Client: The target is the bacterial protein-N(pi)-phosphohistidine--D-fructose phosphotransferase: MKIVGISACPAGLAHTPMAAKALENAGKKLGYDVKIEQQGSLGQVNKISQAEVDEADFVLLATDQKVIDMDRFKDKPQLKVSIATCIKAPEAVLKKCVNIIESRK

The starting nanobody, numbered sequentially along its chain, is: EVQLVESGGGLVQPGGSLTLSCAASGFTISSYIMAWYRQAPGKKRELVAFITPGGSTNYMDSVKGRFTISRDNAKNSVYLQMNSLRAEDTAVYYCAATTLEDDLASWGQGTLVTVSS

Consultant: The structures and binding effects, however believable, are computed rather than measured.

Client: Estimate whether mutating the binder's Ile33 to Phe improves, impairs or maintains binding.

Consultant: It is predicted to impair it severely. Ile33, in CDR1, rests against the target's Met18, and the mutant cannot be placed reliably on the target. The ring may be too bulky here.

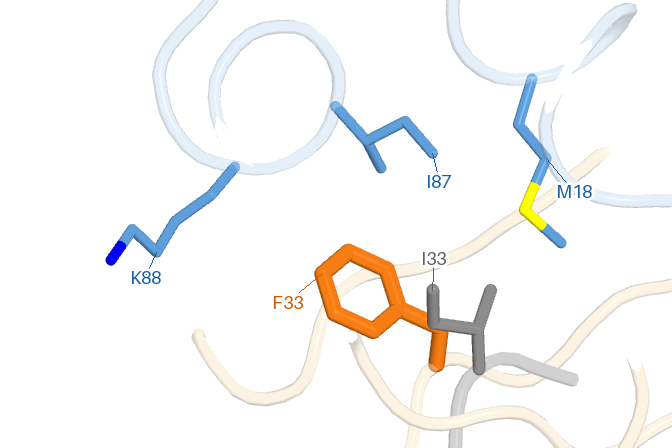
Ile33 to Phe near target Met18 and Ile87, with the old side chain gray, the new one orange and target residues blue. Throughout, dashed lines are the polar contacts of just the one model drawn; only those that persist from model to model count as bonds in the text.

Client: Is binding diminished in the Thr99 to Tyr mutant?

Consultant: Yes, predicted binding falls. Thr99, in CDR3, hydrogen bonds through its backbone to the target's His15, and no dependable complex emerges with Tyr. Tyr could make the same bond, so it may instead disturb the loop's shape.

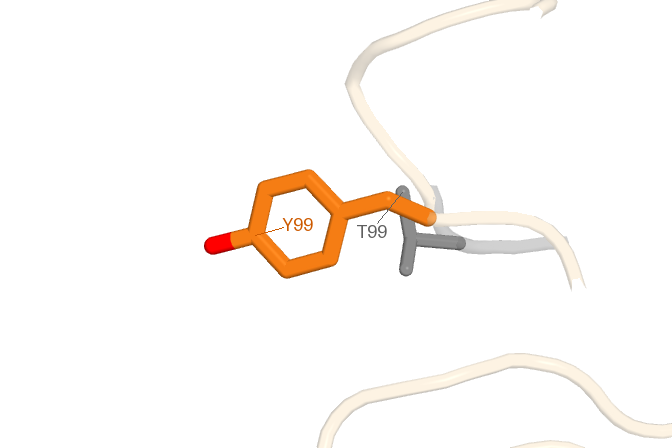
Thr99 to Tyr, with no target residue near enough to draw.

Client: Is Leu100 to Tyr expected to increase affinity?

Consultant: Yes, an increase is expected, and this becomes the current lead. In CDR3, Leu100 touches the target's Ala84, Ile87 and Lys88. Tyr keeps the latter two, and its flat ring may cover their nonpolar carbons better. The binder's Asp61 also gains a salt bridge to target Lys21.

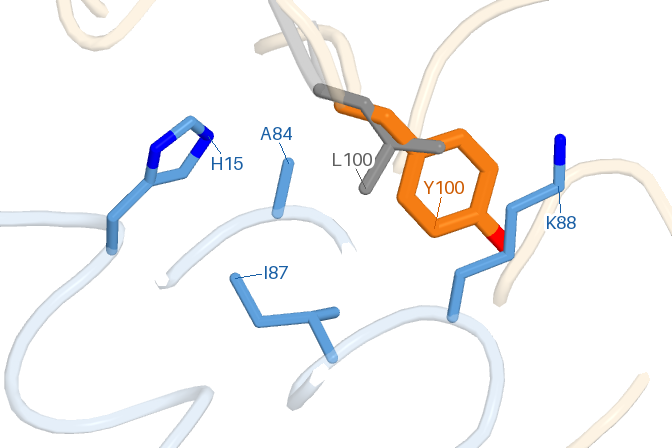
Leu100 to Tyr beside target Ala84, Ile87 and Lys88.

Client: After Thr52 to Arg, how well does the nanobody bind?

Consultant: Better than before, by prediction, so Arg52 joins Tyr100 in the current lead. Thr52, in CDR2, has no lasting contact, whereas Arg hydrogen bonds to the backbone of target Ile87, probably thanks to its length. The binder's Phe50 now meets Ile87 too, though its Tyr37 loses a hydrogen bond to the target's Leu13 backbone.

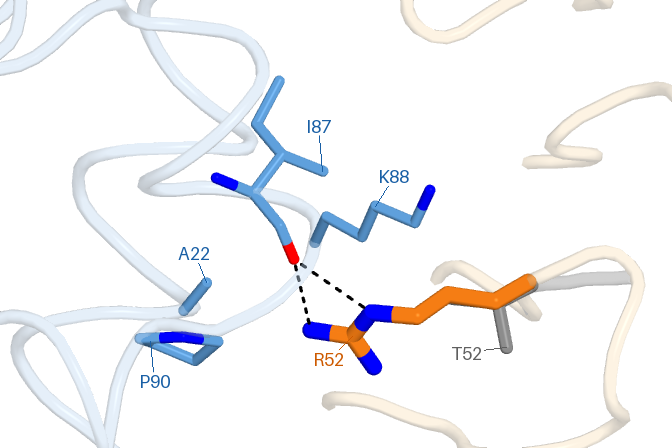
Thr52 to Arg beside target Ala22, Ile87 and Pro90.

Client: Does Tyr100 to Ile improve, impair or maintain binding?

Consultant: It greatly impairs modelled binding. Ile touches the target's Ala84 and Lys88 but not Ile87, which also loses contact with the binder's Phe50. Uncovering that hydrophobic side chain may be the cost.

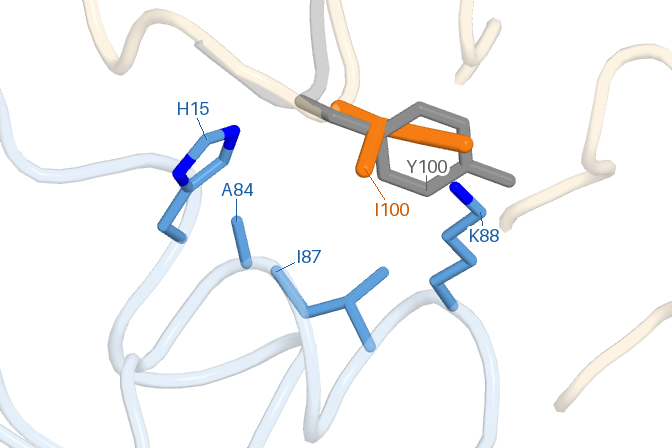
Tyr100 to Ile beside target Ala84, Ile87 and Lys88.

Client: Does Ala105 to Met diminish binding?

Consultant: No, predicted binding is about the same, and the current lead keeps Ala. This CDR3 position goes from grazing the target's Ala14 to lying against it, while the binder's Tyr37 shifts its hydrogen bond from the backbone of target Ala14 to that of Leu13. The added contact brings no evident benefit.

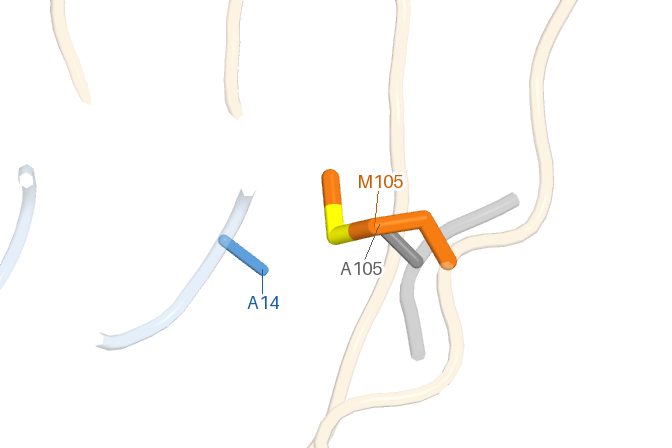
Ala105 to Met beside target Ala14.

Client: Should Glu101 to Asp increase affinity?

Consultant: No, little change is expected, so Glu stays. In CDR3, Glu101 only brushes the target's His15, and Asp only brushes Ala84. The charge is conserved, and neither seems to contribute much.

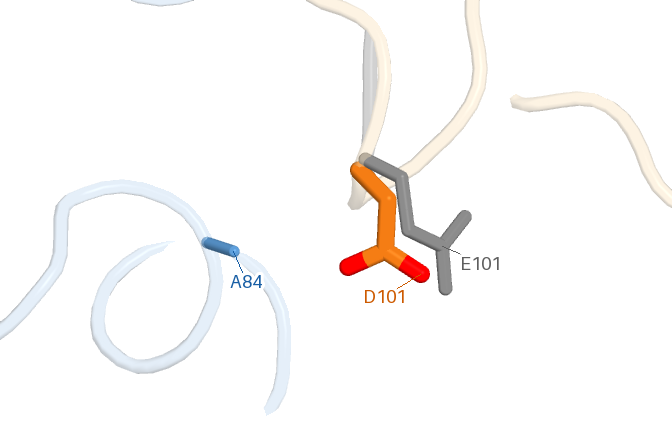
Glu101 to Asp near target Ala84.

Client: After Ala35 to Arg, Phe50 to Tyr and Tyr100 to Phe together, how well does it bind?

Consultant: Far less well, the predictions suggest, with no trustworthy placement on the target. In the current lead, CDR1's Ala35 skims target Met18, Phe50 covers target Met18 and Ile87, and Tyr100 lies against target Ile87 and Lys88. A large, charged Arg could disrupt this nonpolar patch, but no single mutation can be blamed.

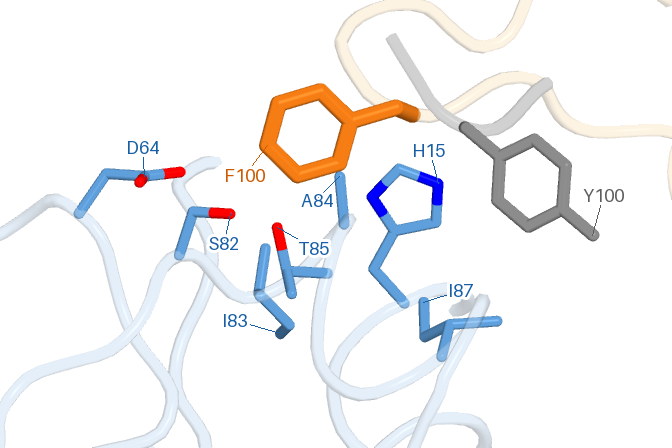
Tyr100 to Phe near target His15, Ala84 and Ile87, with the mutant laid onto the earlier design's pose.

Client: Estimate the effect on binding of Met34 to Leu, Asn58 to Glu and Leu104 to Thr.

Consultant: An improvement is predicted, and all three enter the current lead. In CDR2, Glu58 keeps Asn's hydrogen bond to the target's Asn25 and adds contact with Ala22, and its charge may suit nearby target Lys21. Positions 34 in CDR1 and 104 in CDR3 make no consistent contact before or after, but could act indirectly, so the credit cannot be assigned.

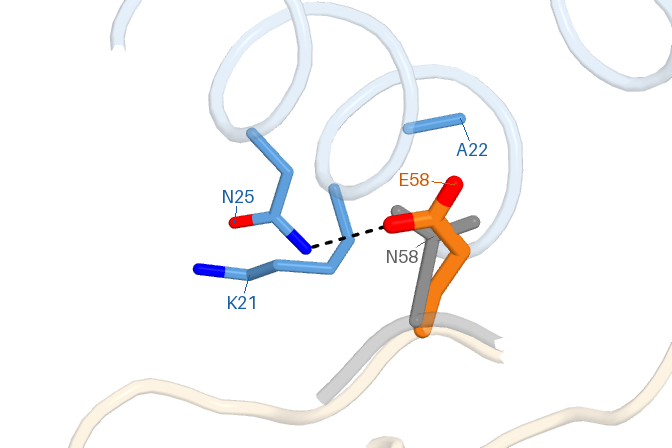
Asn58 to Glu beside target Lys21, Ala22 and Asn25.

Client: Is binding diminished in the Ile33 to Tyr mutant?

Consultant: Yes, computed binding drops sharply. Tyr33 keeps the target's Met18 and reaches Ile87, while the binder's Tyr100 moves from target Ile87 to Ala84. As with Phe earlier, a ring here may crowd the interface.

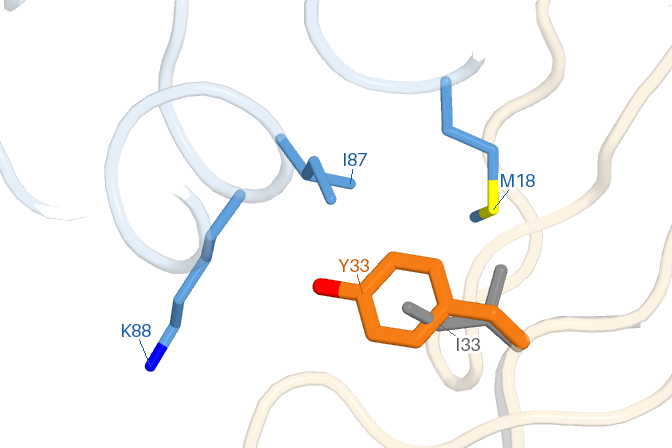
Ile33 to Tyr beside target Met18, Ile87 and Lys88.

Client: Are Arg52 to Thr, Glu58 to Asn and Tyr100 to Leu together expected to increase affinity?

Consultant: No, a large decrease is expected. Thr52 loses the bond to the target's Ile87 backbone, Asn58 holds target Asn25 but leaves Ala22, and the binder's Phe50 slips off Ile87. Leu100 touches target Ala84, Ile87 and Lys88, and the binder's Tyr37 regains its bond to target Leu13, apparently without compensating.

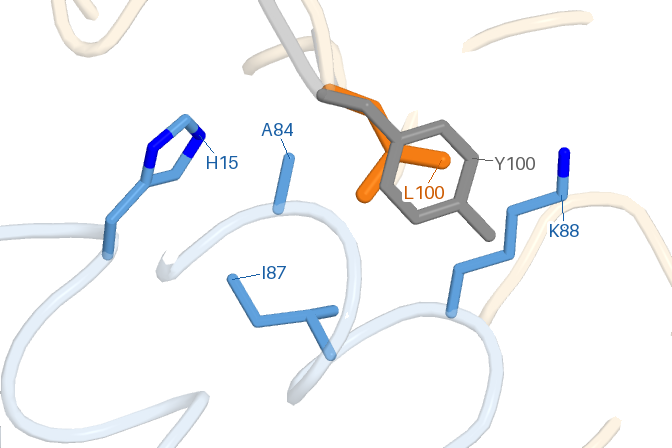
Tyr100 to Leu beside target Ala84, Ile87 and Lys88.

Client: After Arg52 to Asn alone, how well does it bind?

Consultant: Much less well, by prediction. Asn hardly reaches the target's Ile87, and the hydrogen bond to its backbone disappears. Like Thr, it is polar but probably too short.

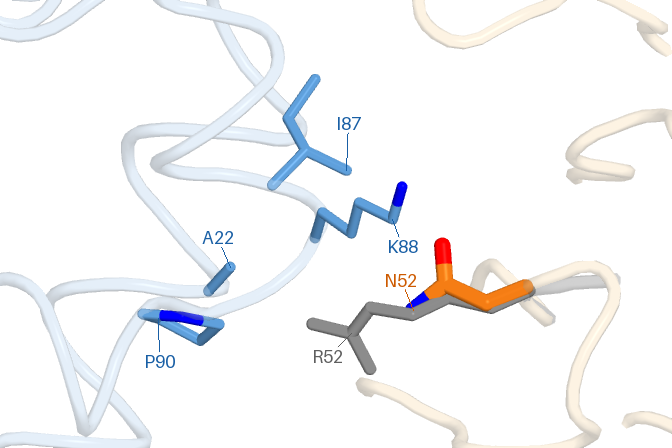
Arg52 to Asn near target Ala22, Ile87 and Pro90.

Client: Does combining Ile33 to Val, Phe50 to Met and Thr98 to Ile improve, impair or maintain binding?

Consultant: It impairs predicted binding. All three still touch the target's Met18, but Met50 loses target Ile87, while Ile98, in CDR3, adds target His15. The binder's Asp103 loses target Cys9, His15 and its bond to the Ala11 backbone. These losses seem to outweigh new contacts from the binder's Tyr37 and Trp107 to target Met18 and Ala14, respectively, though the mutations' effects cannot be separated.

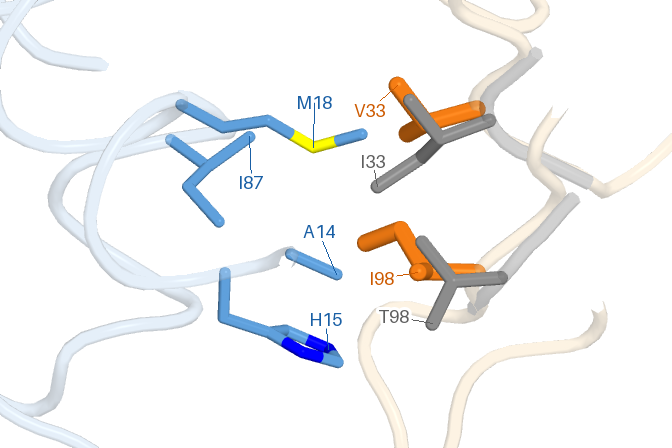
Thr98 to Ile and Ile33 to Val around target His15, Met18 and Ile87.

Client: Is binding diminished with Tyr100 to Gln?

Consultant: Yes, a steep loss is predicted. Gln retains the target's Lys88 but gives up Ile87. Its polar amide is probably a poor substitute for a ring against that hydrophobic side chain.

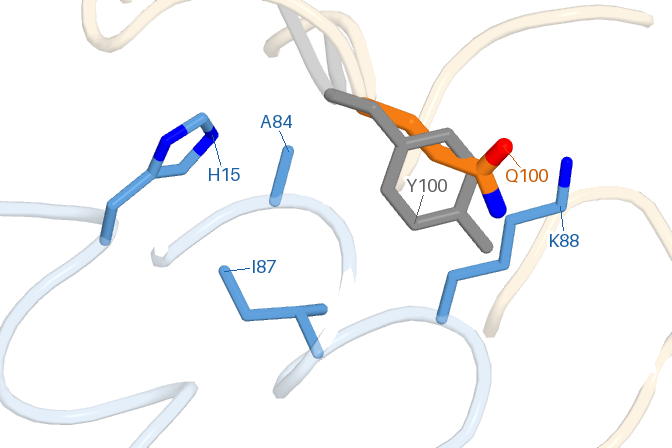
Tyr100 to Gln beside target Ile87 and Lys88.

Client: Should Phe50 to Leu, Tyr100 to Arg and Asp103 to Lys raise affinity?

Consultant: No, a large decrease is expected, and the nanobody sits differently. Leu50 touches target Ala14 and Met18 but not Ile87. Arg100 trades target Ile87 and Lys88 for a bond from its own backbone to His15. In CDR3, Asp103 nestles among target Cys9, Pro10, Ala11 and His15, whereas Lys keeps only Pro10. The charge reversal may matter, but it is not isolated.

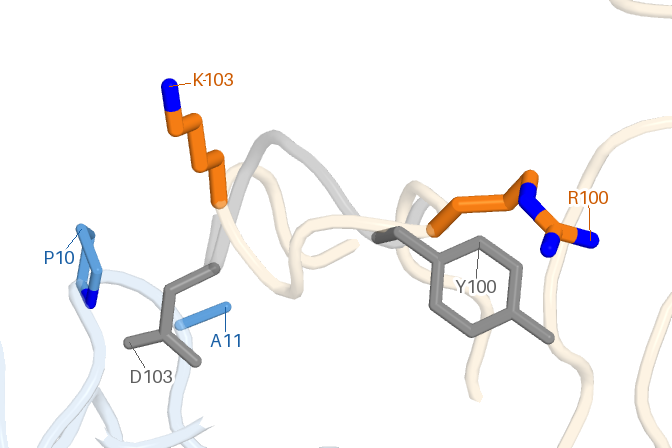
Asp103 to Lys and Tyr100 to Arg, with target Pro10 and Ala11 and the old binder laid onto the new pose.

Client: After Thr98 to Arg, how well does it bind?

Consultant: Modelled binding is far weaker. Thr98 lies against the target's Met18, whereas Arg contacts Ala14 and hydrogen bonds to His15. The binder's backbone bond to His15 passes from Thr99 to Tyr100, and its Asp103 loses target Cys9 and the Ala11 bond. The long side chain probably pushes CDR3 out of place.

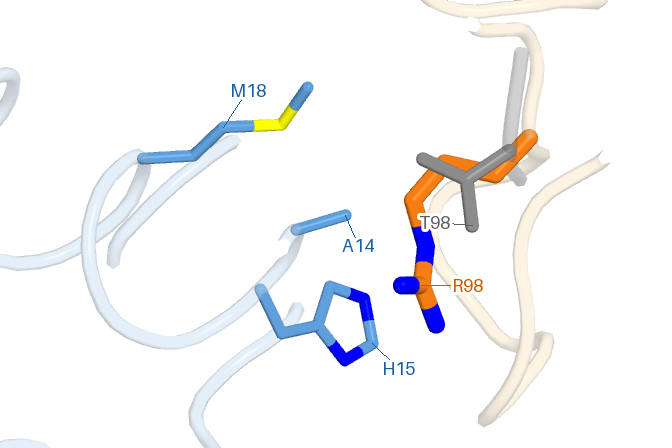
Thr98 to Arg beside target Ala14, His15 and Met18.

Client: Estimate what Tyr100 to Ile does now that the current lead carries Leu34, Glu58 and Thr104.

Consultant: Again it severely impairs predicted binding, exchanging the target's Ile87 for Ala84. The binder's Glu58, Thr99 and Asp103 lose their respective links to target Ala22, His15 and Cys9. Its Thr98 and Trp107 pick up target His15 and Ala14, which apparently does not make up the difference.

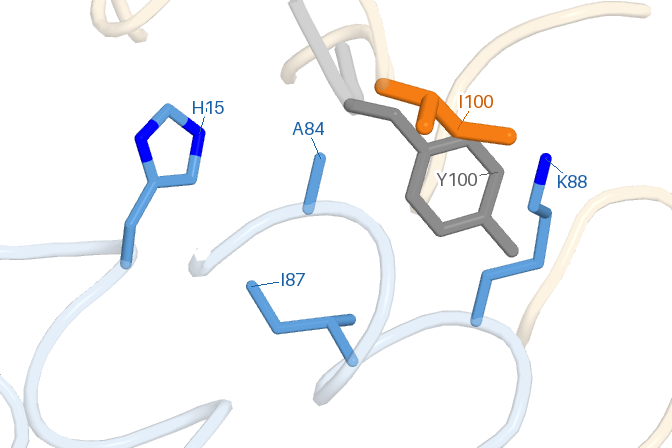
Tyr100 to Ile near target His15, Ala84, Ile87 and Lys88.

Client: Is binding diminished by Ser56 to Gly, Glu58 to Asn and Tyr100 to Leu together?

Consultant: Yes, a decline is predicted, though the contacts do not explain it. Position 56, in CDR2, has no stable contact either way, Asn58 retains target Ala22 and Asn25, and Leu100 touches target Ala84, Ile87 and Lys88. The result fits the earlier preference for Tyr over Leu, but the other mutations may contribute.

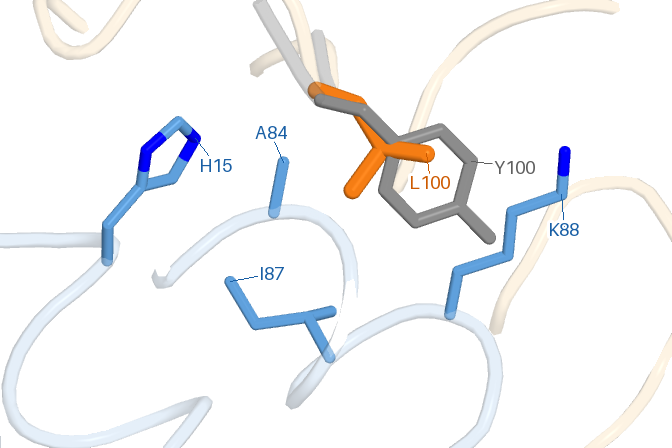
Tyr100 to Leu near target His15, Ala84, Ile87 and Lys88.

Client: Is Tyr100 to Arg alone expected to increase affinity?

Consultant: No, a large decrease is expected. Arg leaves the target's Ile87 and Lys88 and merely grazes His15 and Ala84, while the binder's Glu58 loses target Ala22. A positive charge is probably unwelcome beside a hydrophobic residue and a lysine.

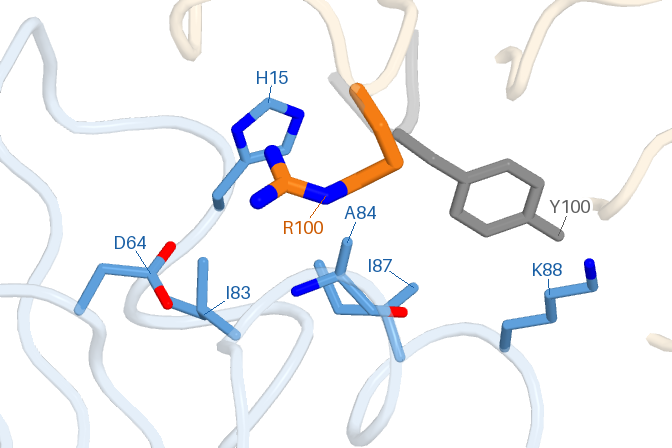
Tyr100 to Arg near target His15, Ala84, Ile87 and Lys88.

Client: Which design is best overall?

Consultant: The current lead, with Met34 to Leu, Thr52 to Arg, Asn58 to Glu, Leu100 to Tyr and Leu104 to Thr. It is predicted to bind far better than the starting nanobody, and its interface is modelled with confidence: EVQLVESGGGLVQPGGSLTLSCAASGFTISSYILAWYRQAPGKKRELVAFIRPGGSTEYMDSVKGRFTISRDNAKNSVYLQMNSLRAEDTAVYYCAATTYEDDTASWGQGTLVTVSS

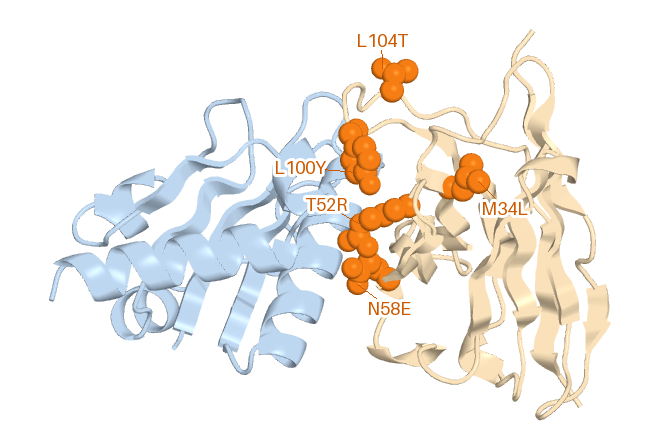
The final complex, with the target pale blue, the binder pale orange and side chains that differ from the start as orange spheres.

Client: What does this target want from a binder?

Consultant: The predictions favor snug nonpolar cover for the target's Met18 and Ile87. The binder's Ile33, Leu47, Phe50 and Thr98 surround Met18. Ile87 is held by the binder's Phe50 and Tyr100 rings and by Arg52, which is long enough to bond to its backbone. Tyr100 and Arg52 have the clearest support from single mutations.

Around that core, the favored design makes polar contacts. The binder's Asp103 and Tyr37 bond to the backbone of target Ala11 and Ala14, respectively, its Thr99 backbone to target His15, and its Glu58 to target Asn25. Its Asp61 forms salt bridges with target Lys21 and Lys28.

The predictions disfavor aromatic rings at binder position 33, short polar residues at 52, Arg at 98, Tyr at 99, and Ile, Gln or Arg at 100. New contacts tend not to help when they cost Tyr100 or Asp103 its hold on the target.